# Editing a minibinder against a Fur family regulator

The target is a Fur family transcriptional regulator from Catenulispora, possibly just one domain of it. The binder is a 76-residue minibinder.

Target sequence: MPGYVTRQRQIIAECLTGHAEFITVQDLHHLMRSAGHRIGLSTVYRTLSALVAAGAADTFRDTSGVQHYRARTTGDHQHYLVCRDCGISEPVASDIVERWAEDTARRLGFAEVAHVVELSGVCRTCQKPDGLCL

Starting design: NNPDIEVEVKRSSIKVDGKNYTAEIPVELKIIKDFKKGTKKLEVYIRIYFNKMLPQKEVIENIEIALKLADEMLAQ

Predicted complex (target, then binder):
Amino acid sequence: MPGYVTRQRQIIAECLTGHAEFITVQDLHHLMRSAGHRIGLSTVYRTLSALVAAGAADTFRDTSGVQHYRARTTGDHQHYLVCRDCGISEPVASDIVERWAEDTARRLGFAEVAHVVELSGVCRTCQKPDGLCL
Amino acid sequence: NNPDIEVEVKRSSIKVDGKNYTAEIPVELKIIKDFKKGTKKLEVYIRIYFNKMLPQKEVIENIEIALKLADEMLAQ
């Protein structure tokens, strides 16, 4: 398919926004199929990666190495502290990282400094021996 | 040629408001310098693995420590 800016990208972004928590590519794909969308797994992955690069989504890698995604709800640069077992999340004010990136670019002569901040913990429910965090 | 720099850093203590805050908190710090195609680009990845969900103030203090480590890596 020529280009990734398609109706499919819009559908993926809408489904991601509607979930409101960090979600894997596989789980988002499952939700989309359940809603009647026939979009391939690889297309979902590429679109989520493009949304992150465009600043429209945030991402996090869990302890198993699996990438999670969440739609960015505002235009502000926000990062999240995410339970790495269940994906429940809390926003973290991250202006210190943005200031550091801008200062570093200026100081070292980079045209661009991109940054990714992934913060994970374990929520109280997931710390219990048989608990699940949803 | 692959100009990737990856660092995993353990941190043994934090002092907050005079309290001795001792913890080993795993931090992955990855800095990628990309000079391909005439683009001077820096990518910085900061991953911090807490053992529980912490208050925002403590999370930010650990981010500050990671940024200081990134400065040290970039000075090399």

The binder's third strand, from Lys40 to Phe50, pairs through backbone hydrogen bonds with target residues Ala111 to Ser120. A loop then carries binder Met53 over target Leu81 and Val122. The helix that follows, with contacts from Gln56 to Leu74, lies along target Val92, Ile96, Trp100 and Leu108.

All structures and outcomes here are computed predictions, plausible but untested by experiment. Each candidate makes one edit to the working design, the best binder so far, and is compared with it.

## 1. Binder Met53, in the loop

Changing methionine 53 to glutamate makes predicted binding far weaker. The methionine rests against a patch that includes target Leu81, Val82, Cys83, Glu90 and Val122, whereas the candidate cannot be placed reliably on the target. A negative charge probably suits neither the largely nonpolar surface nor the nearby glutamate.

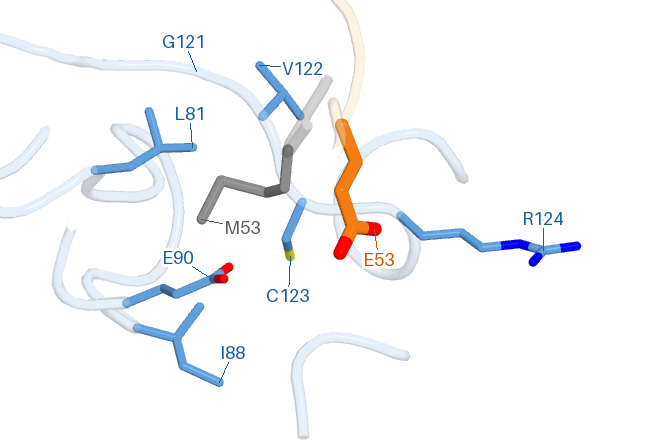
Methionine 53 (old side chain, gray) to glutamate (new, orange), with target residues in blue, including Leu81, Glu90 and Val122. In every panel, a dashed line is a polar contact in that particular model; the text follows the consensus of the predictions, so the two can differ.

## 2. Binder Leu74, in the helix

Leucine 74 to methionine ranks lower. Both side chains touch target Trp100, but methionine trades target Leu108 for Thr104. Contacts also shift along the binder strand, where Phe50 loses some packing. Branched leucine may fit this spot better than a flexible chain.

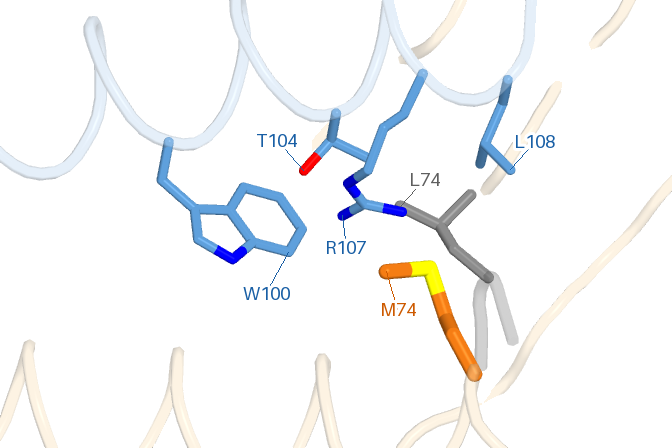
Leucine 74 to methionine near target Trp100, Thr104 and Leu108, with the old binder overlaid on the new pose.

## 3. Binder Arg47, in the third strand

Arginine 47 to lysine is predicted to be harmless, ranking about the same. Lysine still lies against target Glu118 but lacks arginine's salt bridge to it, which suggests that this bridge contributes little. With no gain, the working design keeps arginine.

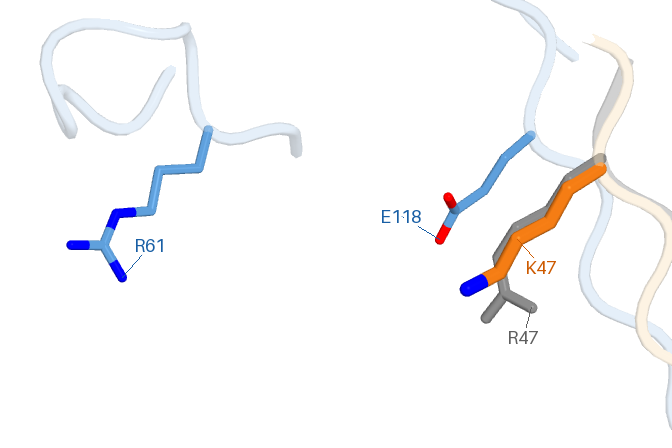
Arginine 47 to lysine, with target Arg61 and Glu118.

## 4. Binder Leu67, in the helix

With leucine 67 to asparagine, predicted affinity is far lower. Leucine nestles among target Ile96, Val97 and Trp100, and the candidate has no dependable bound arrangement. An amide is probably a poor replacement for a well-fitted hydrocarbon, since it must shed water with few hydrogen bonds on offer.

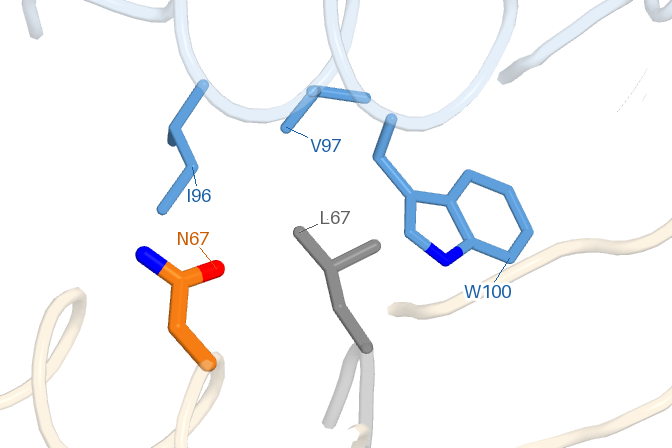
Leucine 67 to asparagine near target Ile96, Val97 and Trp100, with the candidate overlaid on the earlier pose.

## 5. Binder Gln56, in the helix

Editing glutamine 56 to glutamate leaves the ranking essentially unchanged. Glutamine sits against target Val92 and Ala93. Glutamate keeps the Val92 contact and meets Ala93 through a hydrogen bond to its backbone. The charge seems tolerated, but the edit is not carried forward.

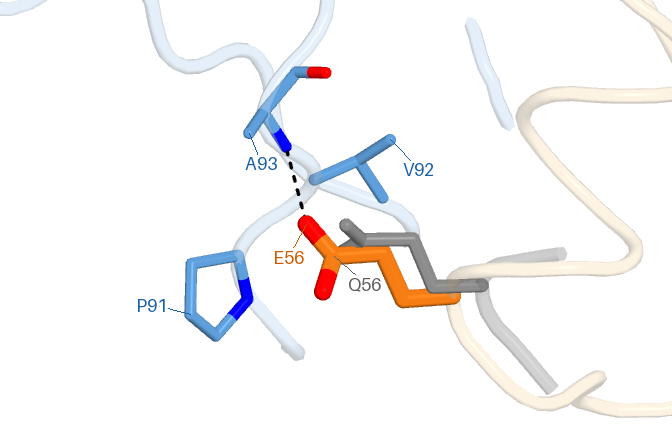
Glutamine 56 to glutamate, with target Pro91, Val92 and Ala93.

## 6. Binder Phe50, in the third strand

Phenylalanine 50 to alanine underperforms in silico. The backbone keeps its hydrogen bonds to target Arg84 and Ser120, but the packing against target Leu81, Leu119 and Ser120 disappears. The ring appears to supply something that strand pairing alone cannot.

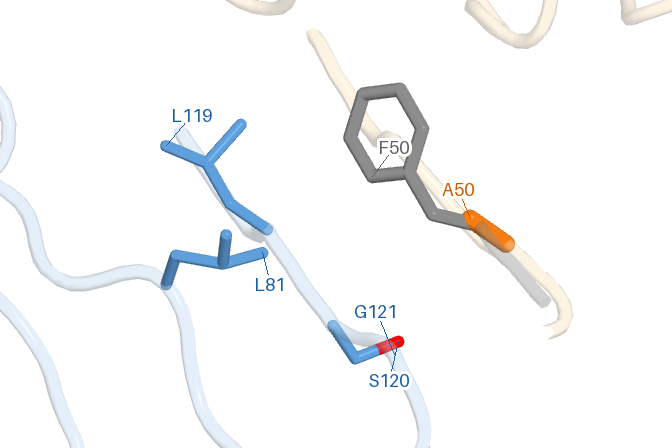
Phenylalanine 50 to alanine, with target Leu81, Leu119 and Ser120.

## 7. Binder Asp71, in the helix

Predicted binding is weaker after changing aspartate 71 to tyrosine. Aspartate forms a hydrogen bond with target Trp100 and a salt bridge with target Arg107. Tyrosine gives up both while spreading across target Trp100, Thr104, Arg107 and Leu108. Broader contact apparently does not repay the lost polar interactions.

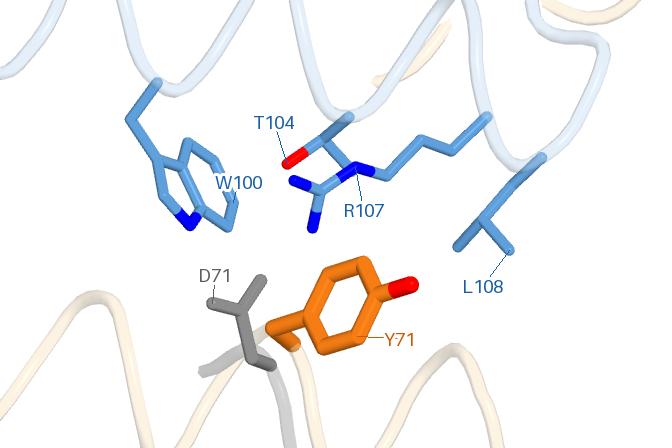
Aspartate 71 to tyrosine, with target Trp100, Thr104, Arg107 and Leu108.

## 8. Binder Ile63, in the helix

Isoleucine 63 to leucine ranks higher and joins the working design. Leucine retains the contact with target Leu119 and also reaches target Val97. The two side chains are equal in size, so moving the branch point outward may improve the fit between the target's helix and strand. Leucine also generally favors helices more than isoleucine does.

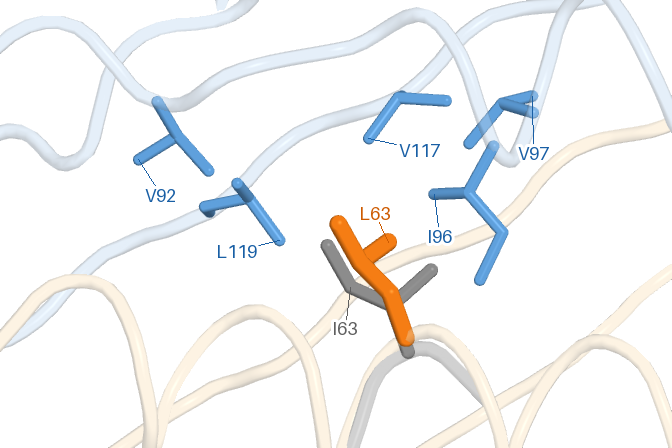
Isoleucine 63 to leucine, with target Ile96, Val97 and Leu119.

## 9. Binder Gly18, in the first strand

Glycine 18 to lysine outperforms the working design in silico and is carried forward alongside Leu63. Neither residue makes a lasting contact with the target. Elsewhere, binder Thr39 and Ile60 gain contacts with target Ala111 and Ser94, respectively, while binder Leu63 and Glu64 lose target Val97 and Ile96. Replacing a flexible glycine may steady the binder's sheet, though the contacts do not establish a cause.

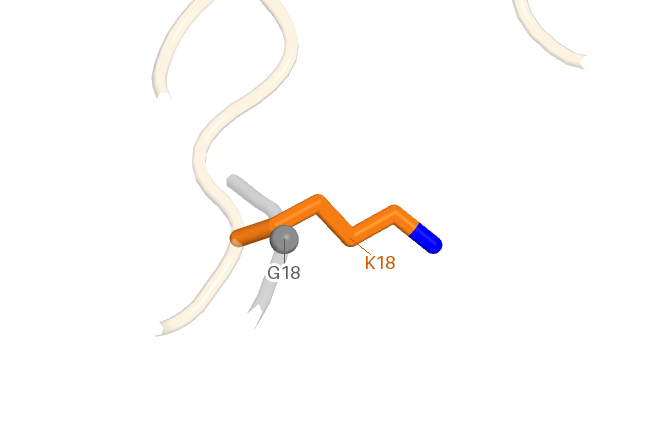
Glycine 18 to lysine, with no target residue near enough to draw.

## 10. Binder Ile48, in the third strand

Isoleucine 48 to tryptophan is predicted to be very harmful. Isoleucine touches target Leu119 while its backbone pairs with target Glu118 and Ser120. No trustworthy complex emerges with tryptophan, whose bulky rings probably cannot fit while the strands stay paired.

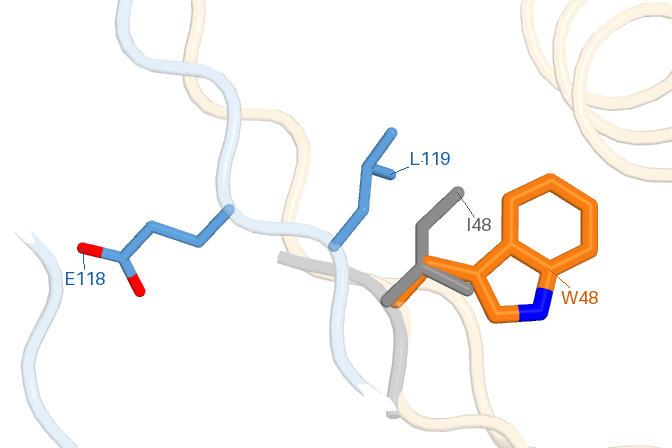
Isoleucine 48 to tryptophan, with target Glu118 and Leu119.

## 11. Binder Glu43, in the third strand

The candidate changing glutamate 43 to arginine ranks lower. Glutamate only grazes target Ala114, and arginine does little more, brushing target Ala53 as well. Binder Ile60 loses its contact with target Ser94, but these small shifts do not clearly explain the cost of reversing the charge.

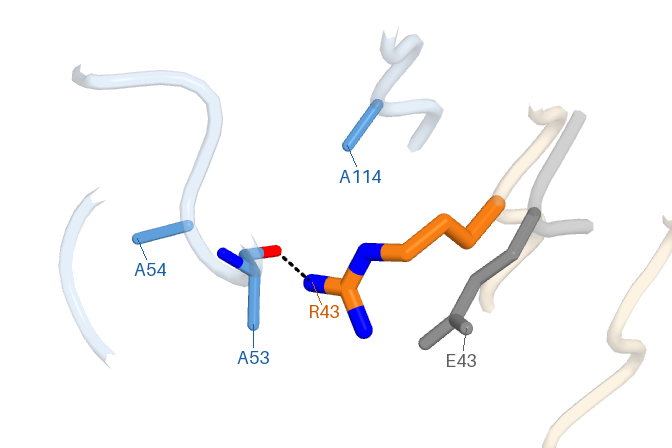
Glutamate 43 to arginine, with target Ala53, Ala54 and Ala114.

## 12. Binder Lys52, in the loop

Predicted affinity is much lower with lysine 52 to methionine. Both residues merely skim target Gly121, Val122 and Gln127. Elsewhere, binder Thr39 and Ile60 lose their packing, and binder Gln56 loses a hydrogen bond to the backbone of target Ala93. The local contacts leave so large a drop unexplained.

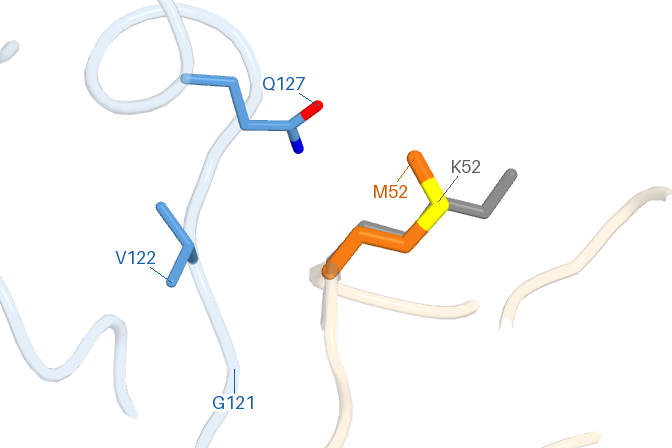
Lysine 52 to methionine, with target Gly121, Val122 and Gln127.

## 13. Binder Leu67, in the helix

Leucine 67 to phenylalanine ranks far lower. The ring meets the same target residues, Ile96, Val97 and Trp100, but other contacts go, including binder Asp71's packing against Trp100 and binder Lys40's hydrogen bond to target Leu108. Taken with the asparagine result, this suggests that the site needs leucine's size and shape as well as its nonpolar character.

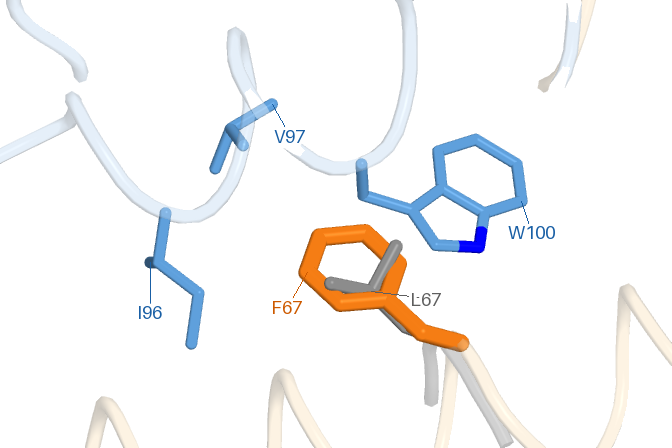
Leucine 67 to phenylalanine, with target Ile96, Val97 and Trp100.

## 14. Binder Ile46, in the third strand

Changing isoleucine 46 to arginine gives much weaker predicted binding. Isoleucine's backbone pairs with target Val116 and Glu118, whereas the candidate's placement is uncertain. Side chains alternate along a strand, so position 46 should share the nonpolar face of binder Val44 and Ile48, where a long, charged residue would likely be disruptive.

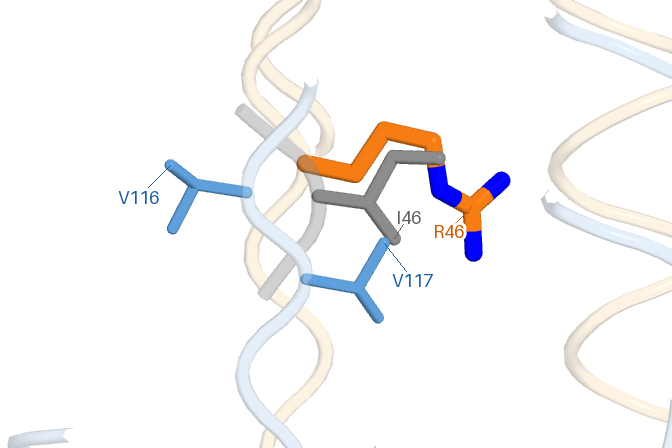
Isoleucine 46 to arginine, with target Val116 and Val117.

## 15. Binder Leu54, in the loop

Leucine 54 to isoleucine underperforms in silico. Either residue makes only glancing contact with target Leu81, and binder Ile60 loses target Ser94. Branching closer to the backbone might alter the loop, but the contacts offer no firm explanation.

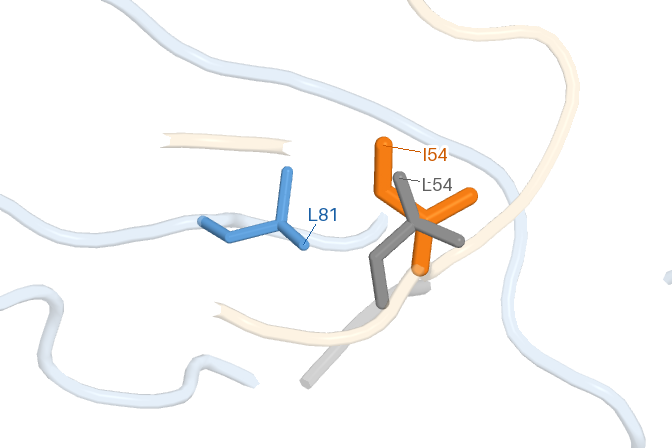
Leucine 54 to isoleucine, with target Leu81.

## 16. Binder Val44, in the third strand

A much lower ranking follows the edit of valine 44 to glutamine. Glutamine preserves valine's contact with target Trp100 and its backbone pairing, and adds target Ala101 and His115. However, binder Asp71 no longer packs against Trp100. Burying a longer, polar side chain here probably costs more than the added contacts return.

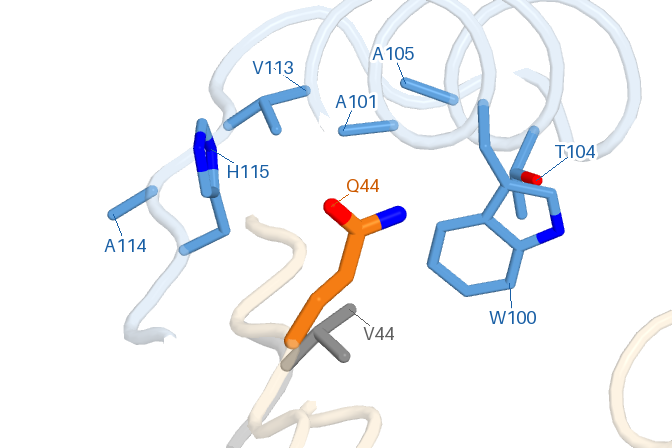
Valine 44 to glutamine, with target Trp100, Ala101, Ala114 and His115.

## 17. Binder Asp71, in the helix

Aspartate 71 to threonine is predicted to be harmful. Threonine keeps a hydrogen bond to target Trp100 but loses the packing against it and the salt bridge to target Arg107. Tyrosine also lacks that bridge, so the negative charge is a likely common factor.

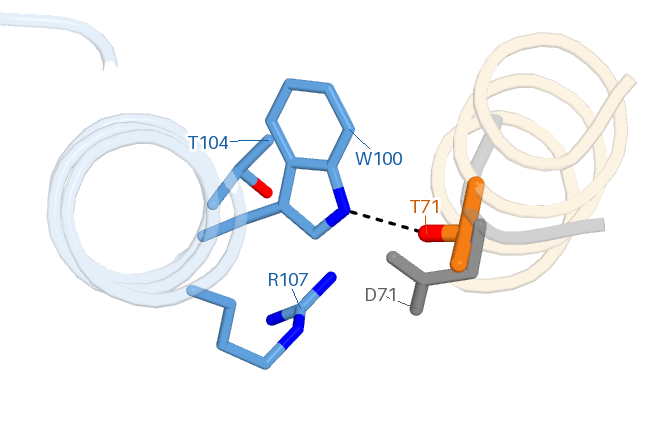
Aspartate 71 to threonine, with target Trp100, Thr104 and Arg107.

## 18. Binder Phe50, in the third strand

With phenylalanine 50 to aspartate, predicted binding is far weaker. Backbone hydrogen bonds to target Arg84 and Ser120 survive, while packing against target Leu81 and Ser120 is lost. Alanine also removes the ring, but aspartate may pay an added penalty for bringing charge to a nonpolar patch.

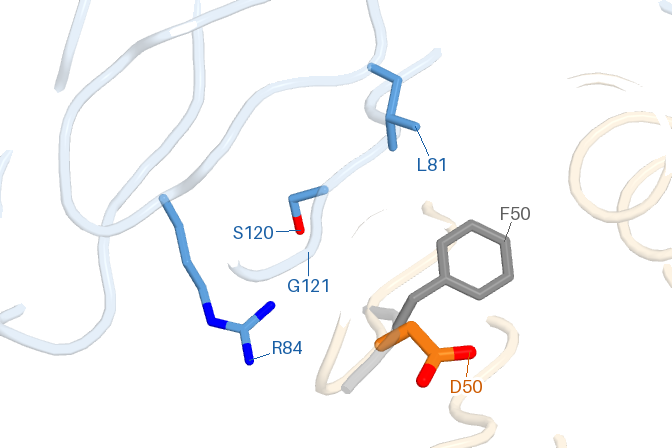
Phenylalanine 50 to aspartate, with target Leu81, Arg84 and Ser120.

## The resulting design

The best design overall carries isoleucine 63 to leucine and glycine 18 to lysine. It ranks far higher than the start, and its interface is predicted with confidence.

Final design: NNPDIEVEVKRSSIKVDKKNYTAEIPVELKIIKDFKKGTKKLEVYIRIYFNKMLPQKEVIENLEIALKLADEMLAQ

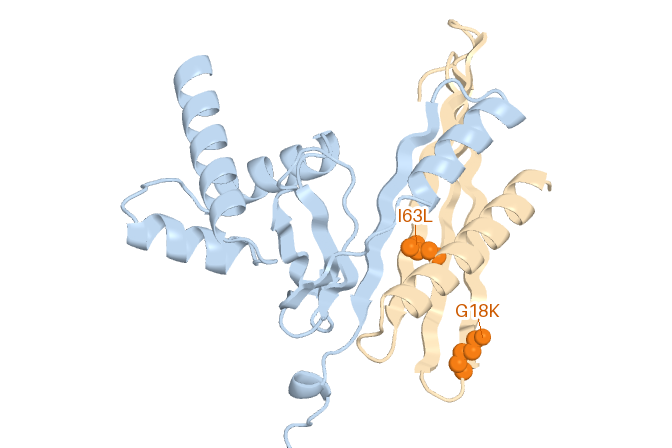
The final complex, with the target pale blue, the binder pale orange, and binder Lys18 and Leu63 as orange spheres.

## What this target wants from a binder

The predictions favor a strand, binder positions 40 to 50, paired with target Ala111 to Ser120, beside a helix covering the nonpolar surface around target Ile96 and Trp100.

On the binder strand, they favor compact nonpolar side chains at Val44, Ile46 and Ile48 and a ring at Phe50, followed by nonpolar Met53 in the loop. On the helix, they favor leucine at 63, 67 and 74, and aspartate at 71 to engage target Trp100 and Arg107. Away from the interface, lysine is preferred to glycine at binder position 18. Lysine at 47 and glutamate at 56 are tolerated.

The predictions argue against charge at binder positions 46, 50 and 53, amides at 44 and 67, and bulky rings at 48 and 67. They also favor keeping binder Glu43, Lys52 and Leu54, although these hardly meet the target. Matching each site's shape and chemistry appears to matter more than adding contacts.